# Antibody mutations at the surface of a UPF0231 protein

The target was a UPF0231 family protein from Parashewanella.

Target sequence: MDFEFRHSTFDDSIHAFFSMEHHALGRWFTEELSQQPDTISKIELVIEELQSGKRHEWKLIGRTLSLELHRDQALIVDNSLGIDCEEDLQEDMNLYDSELTATCGLEDFEQALMSFKSFVKN

Starting antibody Fv, numbered sequentially along each chain: VH: QVQLQQSDAELVKPGASVKISCKASGYDFTKYAQHWAKQKPEQGLEWIGYIFLRLGLTKYNEKFKGKATLTADKSSSTAYMQLNSLTSEDSAVYFCKRGRTTHWGQGTTLTVSS VL: DIQMTQSPASLSVSVGETVTITCRASENIFDNVAWYQQKQGKSPQLLVYAANKLADGVPSRFSGSGSGTQYSLKINSLQSEDFGSYYCQHGVFFELTFGGGTRLEIK

A model of the two together, with the target as the first chain:
């Protein structure tokens, strides 16, 4: 899983760029975590609890994208996913594509989170 | 046209098991989560869980772990819910639904009676 | 987990009255709320999604509102076909949580 963090030249906001199949992770870092960076320490604690078996899952509901963590993986889901009364306009669209969902291993997610933490401190 | 057709009503004795089916048509079965809900007479709806073949996920409301088992058959586009060790508390209408909002099956009435 | 507290549990009203049903979420759910109507012996039917968007074919006398943790369904000028049960629902991550329901009966 390839990723990079940058500051915008226009407003100094943080943008995350992930490989194509992980685009929703980039959206989550850019739109959700960068707006509430204090959340990083809570997520770090949750990851430790998942790895030790003290916790089996954890969820963070965001404004646009939500995160779910398990021992084995992280899942990002756009909050619009599964609202199927609008699907007539989306009949041929893959509602679960890389723009609306992403999964990765929990350790890969932890690596991205730690990299982001270092990026925002510097 | 999206349709969810559930299996017929069941009358069973305490201690038995039952398997309720939900056959989907009119869409790609693997691209949506298949949810199940329970409704006892004159009571509210309880979410049981979902199965989502595209992401390989099956999730349960903690209350229903050990009671319900969710499976699916991709080739027949059919979701299944098995309920074990039945008691009178399991007497309810059970719904399947596609996704979060709109497409519900017609319901399957389960009666557990001695 | 997110809890949805729906009130009132029941309401006895006359045709032509205005009704408001409320749901409170245990945390901010960012408008991820749907409202359903259920007639006895039938499946629930979607009225409102995304807190305030009216589903296709639903009469304009129904409306949803709210934000954060507080959400409401309003029925203006109640009709005889509007009696039945109403449920709020929260869902993200393919997880669904229902409110306890509101039974709307003829006075």
């Amino acid at each position: 899983m390839d990723f990079e963090f940058r500051h915008s030249t226009f407003d100094d906001s943080i943008h995350a760029f992930f490989s194509m199949e992980h685009h929703a992770l980039g959206r989550w870092f850019t739109e959700e975590l960068s707006q509430q960076p204090d959340t990083i320490s809570k997520i770090e604690l949750v990851i430790e609890e998942l790895q030790s078996g003290k916790r089996h899952e954890w969820k963070l509901i965001g404004r646009t994208l939500s995160l779910e963590l398990h021992r084995d993986q992280a899942l990002i889901v756009d909050n619009s996913l599964g609202i199927d009364c609008e699907e007539d306009l989306q009949e041929d669209m893959n509602l679960y594509d890389s723009e609306l969902t992403a999964t990765c291993g929990l350790e890969d997610f932890e690596q991205a989170l730690m990299s982001f933490k270092s990026f925002v401190k510097n | 046209q999206v349709q969810l057709q559930q299996s017929d009503a069941e009358l069973v004795k305490p201690g038995a098991s039952v398997k309720i089916s939900c056959k989907a048509s009119g869409y790609d079965f693997t691209k949506y989560a298949q949810h199940w809900a329970k409704q006892k007479p004159e009571q509210g709806l309880e979410w049981i869980g979902y199965i989502f073949l595209r992401l390989g996920l099956t999730k349960y409301n903690e209350k229903f772990k050990g009671k319900a088992t969710l499976t699916a058959d991709k080739s027949s586009s059919t979701a299944y819910m098995q309920l074990n060790s039945l008691t009178s508390e399991d007497s309810a209408v059970y719904f399947c639904k596609r996704g979060r909002t709109t497409h519900w099956g017609q319901g399957t009435t389960l009666t557990v009676s001695s | 987990d997110i809890q949805m507290t729906q009130s009132p549990a029941s309401l006895s009203v006359s045709v032509g009255e205005t009704v408001t049903i409320t749901c409170r979420a245990s945390e901010n759910i960012f408008d991820n709320v749907a409202w359903y109507q259920q007639k006895q012996g039938k499946s629930p039917q979607l009225l409102v999604y995304a807190a305030n968007k009216l589903a296709d074919g639903v009469p304009s006398r129904f409306s949803g509102s709210g934000s954060g943790t507080q959400y409401s369904l309003k029925i203006n000028s109640l009709q005889s076909e509007d009696f039945g049960s109403y449920y709020c629902q929260h869902g993200v991550f393919f997880e669904l949580t229902f409110g306890g329901g509101t039974r709307l009966e003829i006075k």

All structures and effects on binding here came from computational prediction and are best read as informed guesses rather than measurements.

## CDR-L1 and CDR-H1

The first candidate put leucine in place of light-chain Phe30, which lay against target Ile61, Gly62 and Arg63. The mutation decreased predicted affinity. Leucine lost Ile61, and heavy-chain Arg100 lost hydrogen bonds to the target backbone. The broad aromatic ring probably covered this patch better.

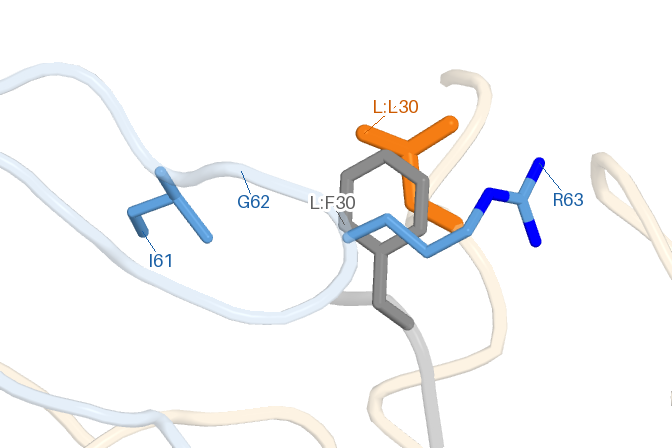
Leucine (orange) in place of light-chain Phe30 (gray), with target Ile61, Gly62 and Arg63 (blue). The close-ups each come from a single predicted structure, whose polar contacts are dashed; a bond that most other predictions lack is treated as absent in the text.

Next came phenylalanine in place of heavy-chain Tyr32, which grazed target Glu87. The computed verdict was neutral, and the parent sequence stayed. The ring now met target Gln90, and the missing hydroxyl apparently mattered little.

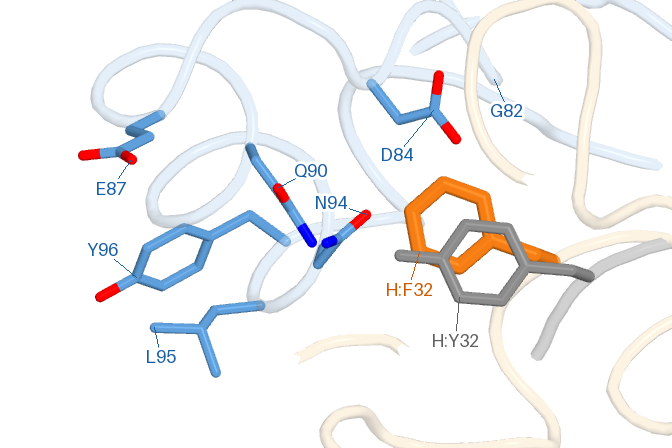
Phenylalanine in place of heavy-chain Tyr32, with target residues including Glu87 and Gln90.

Methionine in place of light-chain Phe30 revisited the target's Ile61–Arg63 patch. It was a predicted loss for binding. Methionine reached the same residues, but light-chain Asp1 lost its salt bridge to target Lys59. A flexible side chain may have braced the interface less well than a ring.

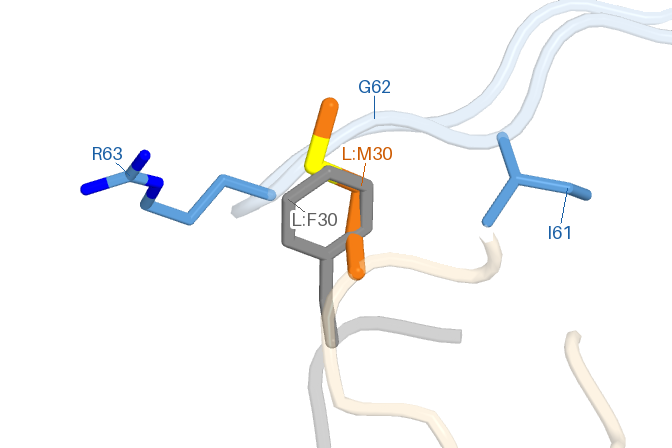
Methionine in place of light-chain Phe30, with target Ile61, Gly62 and Arg63.

Serine in place of light-chain Phe30 put a small polar group at that patch. The model indicated a weaker interface. Serine hydrogen-bonded to the backbone of target Ile61 and touched Arg63, which presumably could not repay the lost nonpolar surface.

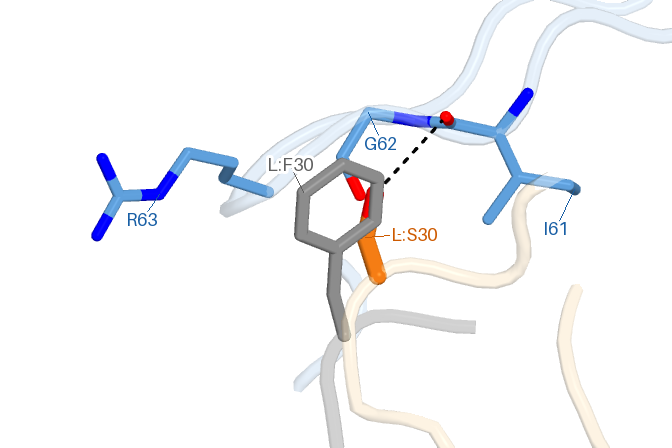
Serine in place of light-chain Phe30, with target Ile61, Gly62 and Arg63.

Isoleucine in place of light-chain Phe30 offered the same patch a branched side chain. Predicted affinity fell. The local contacts survived, but the antibody shifted, and heavy-chain Thr101 and Thr102 lost hydrogen bonds to target Asp84. Together, these candidates suggested that ring shape mattered beyond hydrophobicity, and Phe30 was retained.

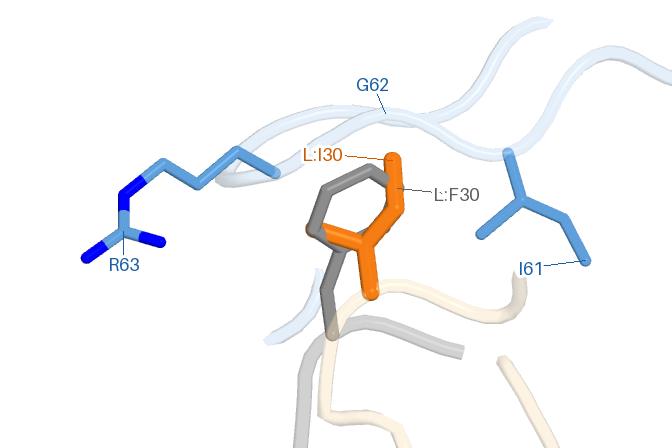
Isoleucine in place of light-chain Phe30, with target Ile61, Gly62 and Arg63.

## CDR-H2 and CDR-H3

Arginine was tried in place of heavy-chain Lys59, which formed salt bridges with target Glu57 and Glu68 while lying near the target's own Lys59. The mutation was judged neutral for predicted binding and was not kept. The antibody moved, and arginine only brushed target His70 and Gln73. The lost bridges may have been offset by relief from the nearby positive charge.

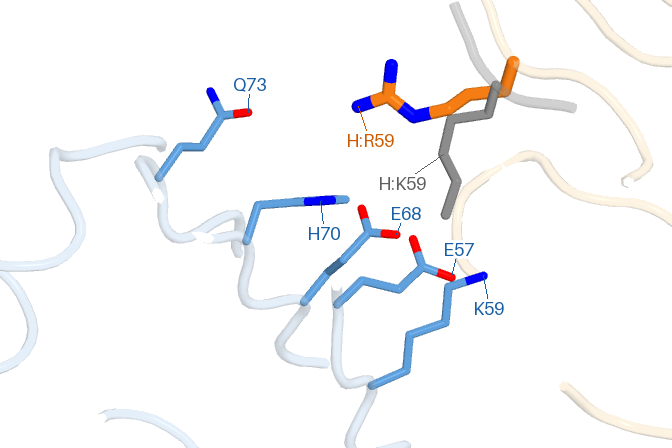
Arginine in place of heavy-chain Lys59, with target Glu57, Lys59, Glu68, His70 and Gln73.

Threonine went in place of heavy-chain Gly99, which had slight contact with target Gly82 and Asp84. This was a predicted gain and became the parent sequence. Threonine itself only skimmed target Leu81 and Asp84, but the antibody resettled. Heavy-chain Lys97 replaced Arg98 as the salt-bridge partner of target Asp84, and heavy-chain Arg100 leaned on target Leu81. Restricting a flexible glycine position may have favored this arrangement.

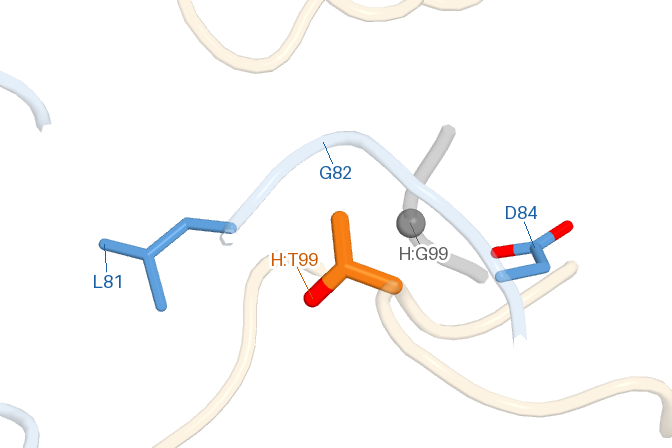
Threonine in place of heavy-chain Gly99, with target Leu81, Gly82 and Asp84.

## The target's strands and helical segments

The next candidate had threonine in place of light-chain Asn32, which rested on target Asn79. In the model, the interface was about as strong, so the parent sequence stood. Threonine kept Asn79 and added target Ile83, perhaps too modest an addition to matter.

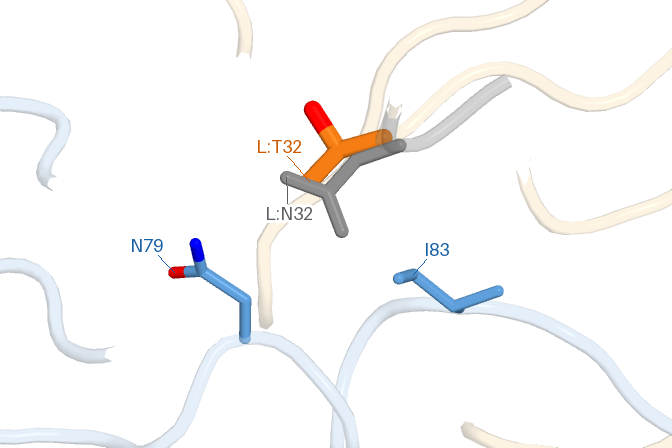
Threonine in place of light-chain Asn32, with target Asn79 and Ile83.

Proline was placed instead of light-chain Phe93, which covered target Lys59, Ile61 and Ser66 through Glu68. Predicted affinity was essentially unaltered, and proline was not adopted. The antibody repositioned, bringing proline against target Val77, Asn79, Leu81 and Gly82. One packing surface seemed to have substituted for another.

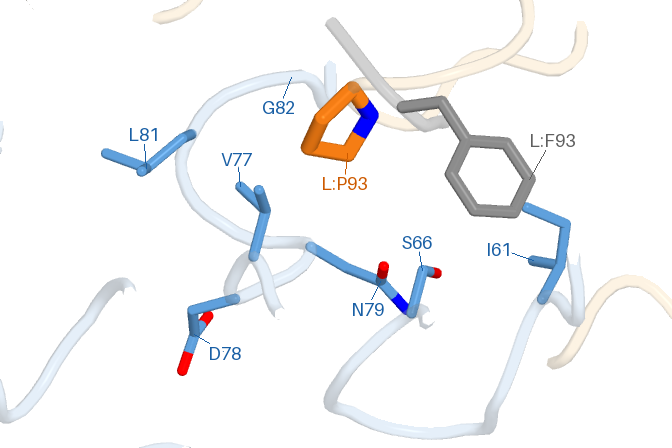
Proline in place of light-chain Phe93, with target residues including Ile61, Val77, Asn79 and Leu81.

A combined candidate carried arginine in place of heavy-chain Lys31, valine in place of light-chain Ala50 and threonine in place of light-chain Phe93. The old residues respectively contacted target Met93 and Asn94, grazed target Ile83, and covered the target's strands. The computed result was neutral, and none was kept. Arginine formed a salt bridge with target Asp97, valine still only grazed Ile83, and threonine retained just target Lys59. Gains and losses may have cancelled, but could not be separated.

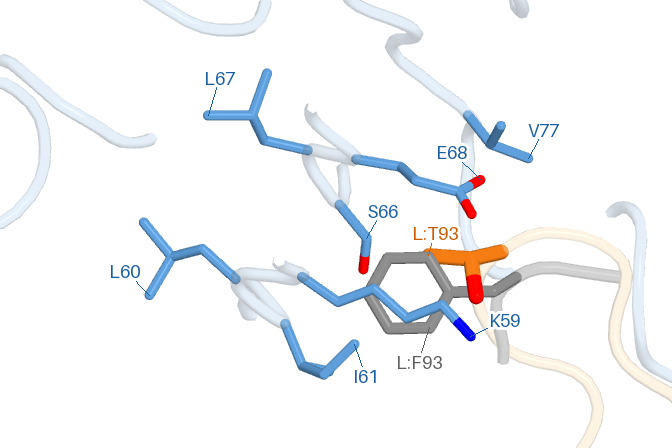
Threonine in place of light-chain Phe93, with target residues including Lys59, Ile61 and Glu68.

Serine in place of heavy-chain Lys31 shortened a side chain that touched target Met93 and hydrogen-bonded to Asn94. This was predicted to be binding-neutral, leaving the parent sequence unchanged. Serine made only faint contact with target Asn94 and Tyr96, suggesting that lysine had contributed little.

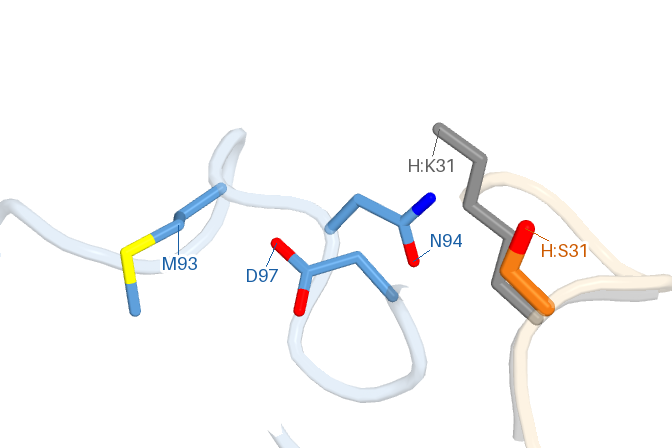
Serine in place of heavy-chain Lys31, with target Met93, Asn94 and Asp97.

## The acidic loop and its surroundings

Arginine was introduced in place of light-chain Tyr49, a framework residue lying on target Ile83. The model indicated a stronger interface, and this became the parent sequence. Arginine lay against target Cys85, while the backbone of light-chain Asp56 gained a hydrogen bond to target Glu86. Positive charge plausibly suited a loop carrying Asp84 and Glu86, although arginine formed no salt bridge in this structure.

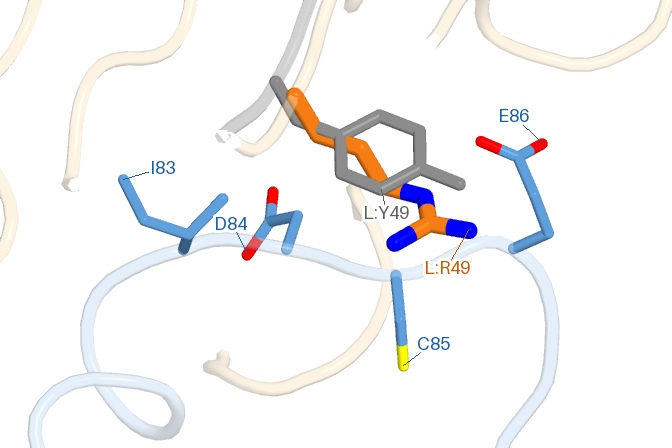
Arginine in place of light-chain Tyr49, with target Ile83, Asp84, Cys85 and Glu86.

Another candidate combined valine in place of heavy-chain Gly26, isoleucine in place of heavy-chain Arg100 and arginine in place of light-chain His90. Gly26 had no consistent target contact, Arg100 met target Asp88 and the Cys85 backbone, and His90 brushed target Ile83. Predicted affinity dropped sharply, and the set was discarded. Valine stayed clear of the target, isoleucine met target Ile83 and the Asp84 backbone, and the new arginine grazed target Ile61. The antibody shifted, breaking the bridge from heavy-chain Lys97 to target Asp84 and parting light-chain Phe30 from Ile61. Those losses probably hurt, though no single mutation could be blamed.

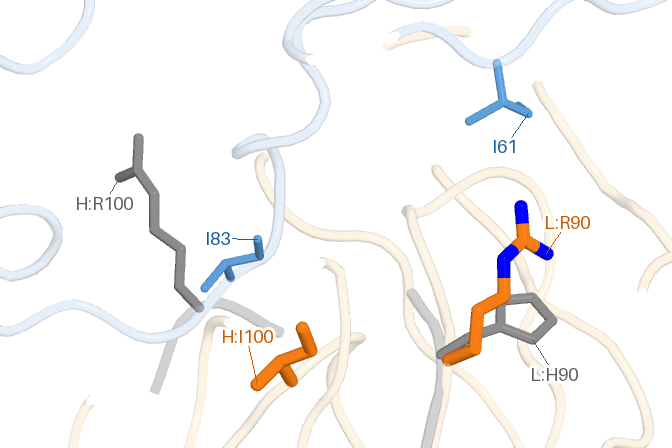
Isoleucine in place of heavy-chain Arg100 and arginine in place of light-chain His90, with target Ile61 and Ile83 and the old antibody overlaid on the new placement.

## CDR-L3 and the neighboring loops

On the light chain, tyrosine in place of Asn32 was combined with leucine in place of both Val92 and Phe93. The old residues touched, respectively, target Asn79, target Ile61, and the target's strands around Lys59 and Ser66. The set was computed to stabilize binding and became the parent sequence. Tyrosine spanned target Asn79, Ser80 and Ile83. Leu92 joined target Ile61 to Asn79, and Leu93 kept most strand contacts while adding target Leu67 and Val77. More continuous packing was the likely reason, with credit belonging to the set.

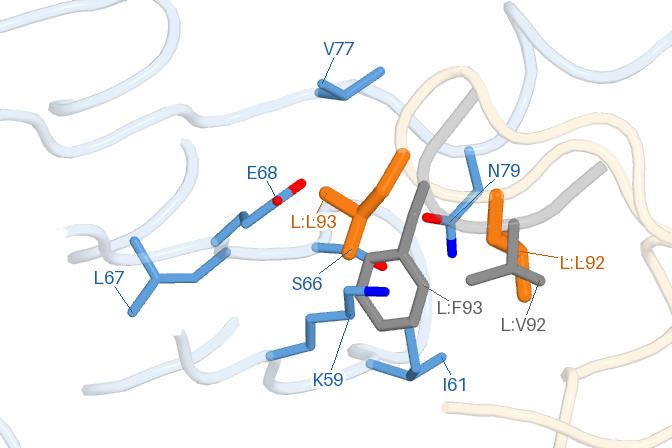
Leucines in place of light-chain Val92 and Phe93, with target residues including Ile61, Val77 and Asn79.

Phenylalanine in place of heavy-chain Leu55 was then combined with leucine in place of light-chain Tyr32 and aspartate in place of light-chain Glu95. Leu55 had skimmed target Leu75, Thr101 and Thr103, Tyr32 had covered target Asn79, Ser80 and Ile83, and Glu95 had paired with target Lys59. The result was a large predicted loss. The antibody moved, and phenylalanine reached target Leu81, Asp97, Leu100 and Thr101. However, leucine held only target Asn79, the shorter aspartate lost the salt bridge, and light-chain Arg49 left target Ile83. The new packing apparently could not compensate, though individual effects remained unresolved.

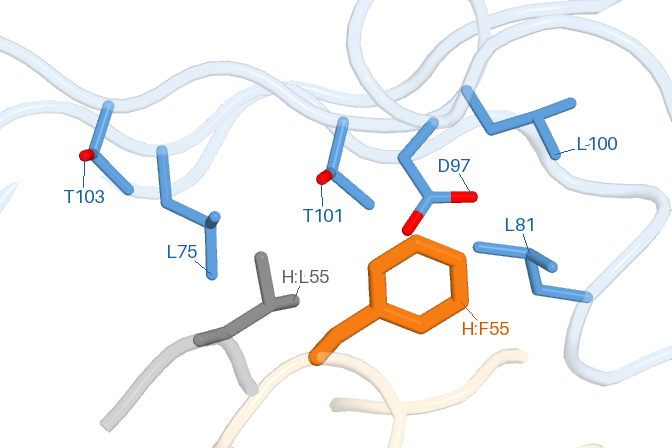
Phenylalanine in place of heavy-chain Leu55, with target residues including Leu81, Asp97, Leu100 and Thr101.

## The assembled interface

The best design carried heavy-chain Thr99 and light-chain Arg49, Tyr32, Leu92 and Leu93. It was predicted to bind far better than the start, with a confidently modelled interface.

Its sequence: VH: QVQLQQSDAELVKPGASVKISCKASGYDFTKYAQHWAKQKPEQGLEWIGYIFLRLGLTKYNEKFKGKATLTADKSSSTAYMQLNSLTSEDSAVYFCKRTRTTHWGQGTTLTVSS VL: DIQMTQSPASLSVSVGETVTITCRASENIFDYVAWYQQKQGKSPQLLVRAANKLADGVPSRFSGSGSGTQYSLKINSLQSEDFGSYYCQHGLLFELTFGGGTRLEIK

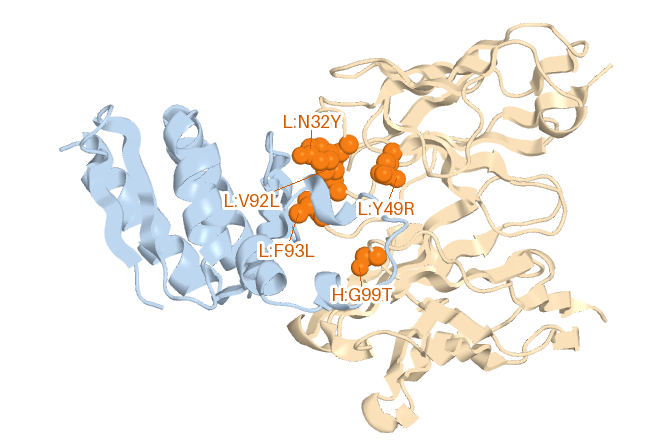
The final complex, with the target pale blue, the antibody pale orange and side chains differing from the start as orange spheres.

The predictions favored broad packing across the target's strands and adjoining helix. Light-chain position 30 preferred phenylalanine over target Ile61–Arg63. Light-chain Tyr32, Leu92 and Leu93 worked as a group, covering target Ile61, Val77, Asn79 and Ile83, although position 93 tolerated quite different residues.

At the acidic loop, the predictions favored positive partners. In the final model, heavy-chain Lys97 paired with target Asp84 and light-chain Arg49 with target Glu86, while threonine suited nearby heavy-chain position 99 better than glycine. Heavy-chain positions 31, 32 and 59 were indifferent to the mutations tried.

The predictions argued against smaller or non-aromatic residues at light-chain position 30. They also disfavored combinations that displaced the antibody while replacing heavy-chain Arg100 or shortening light-chain Tyr32 and Glu95, even when fresh hydrophobic contacts appeared.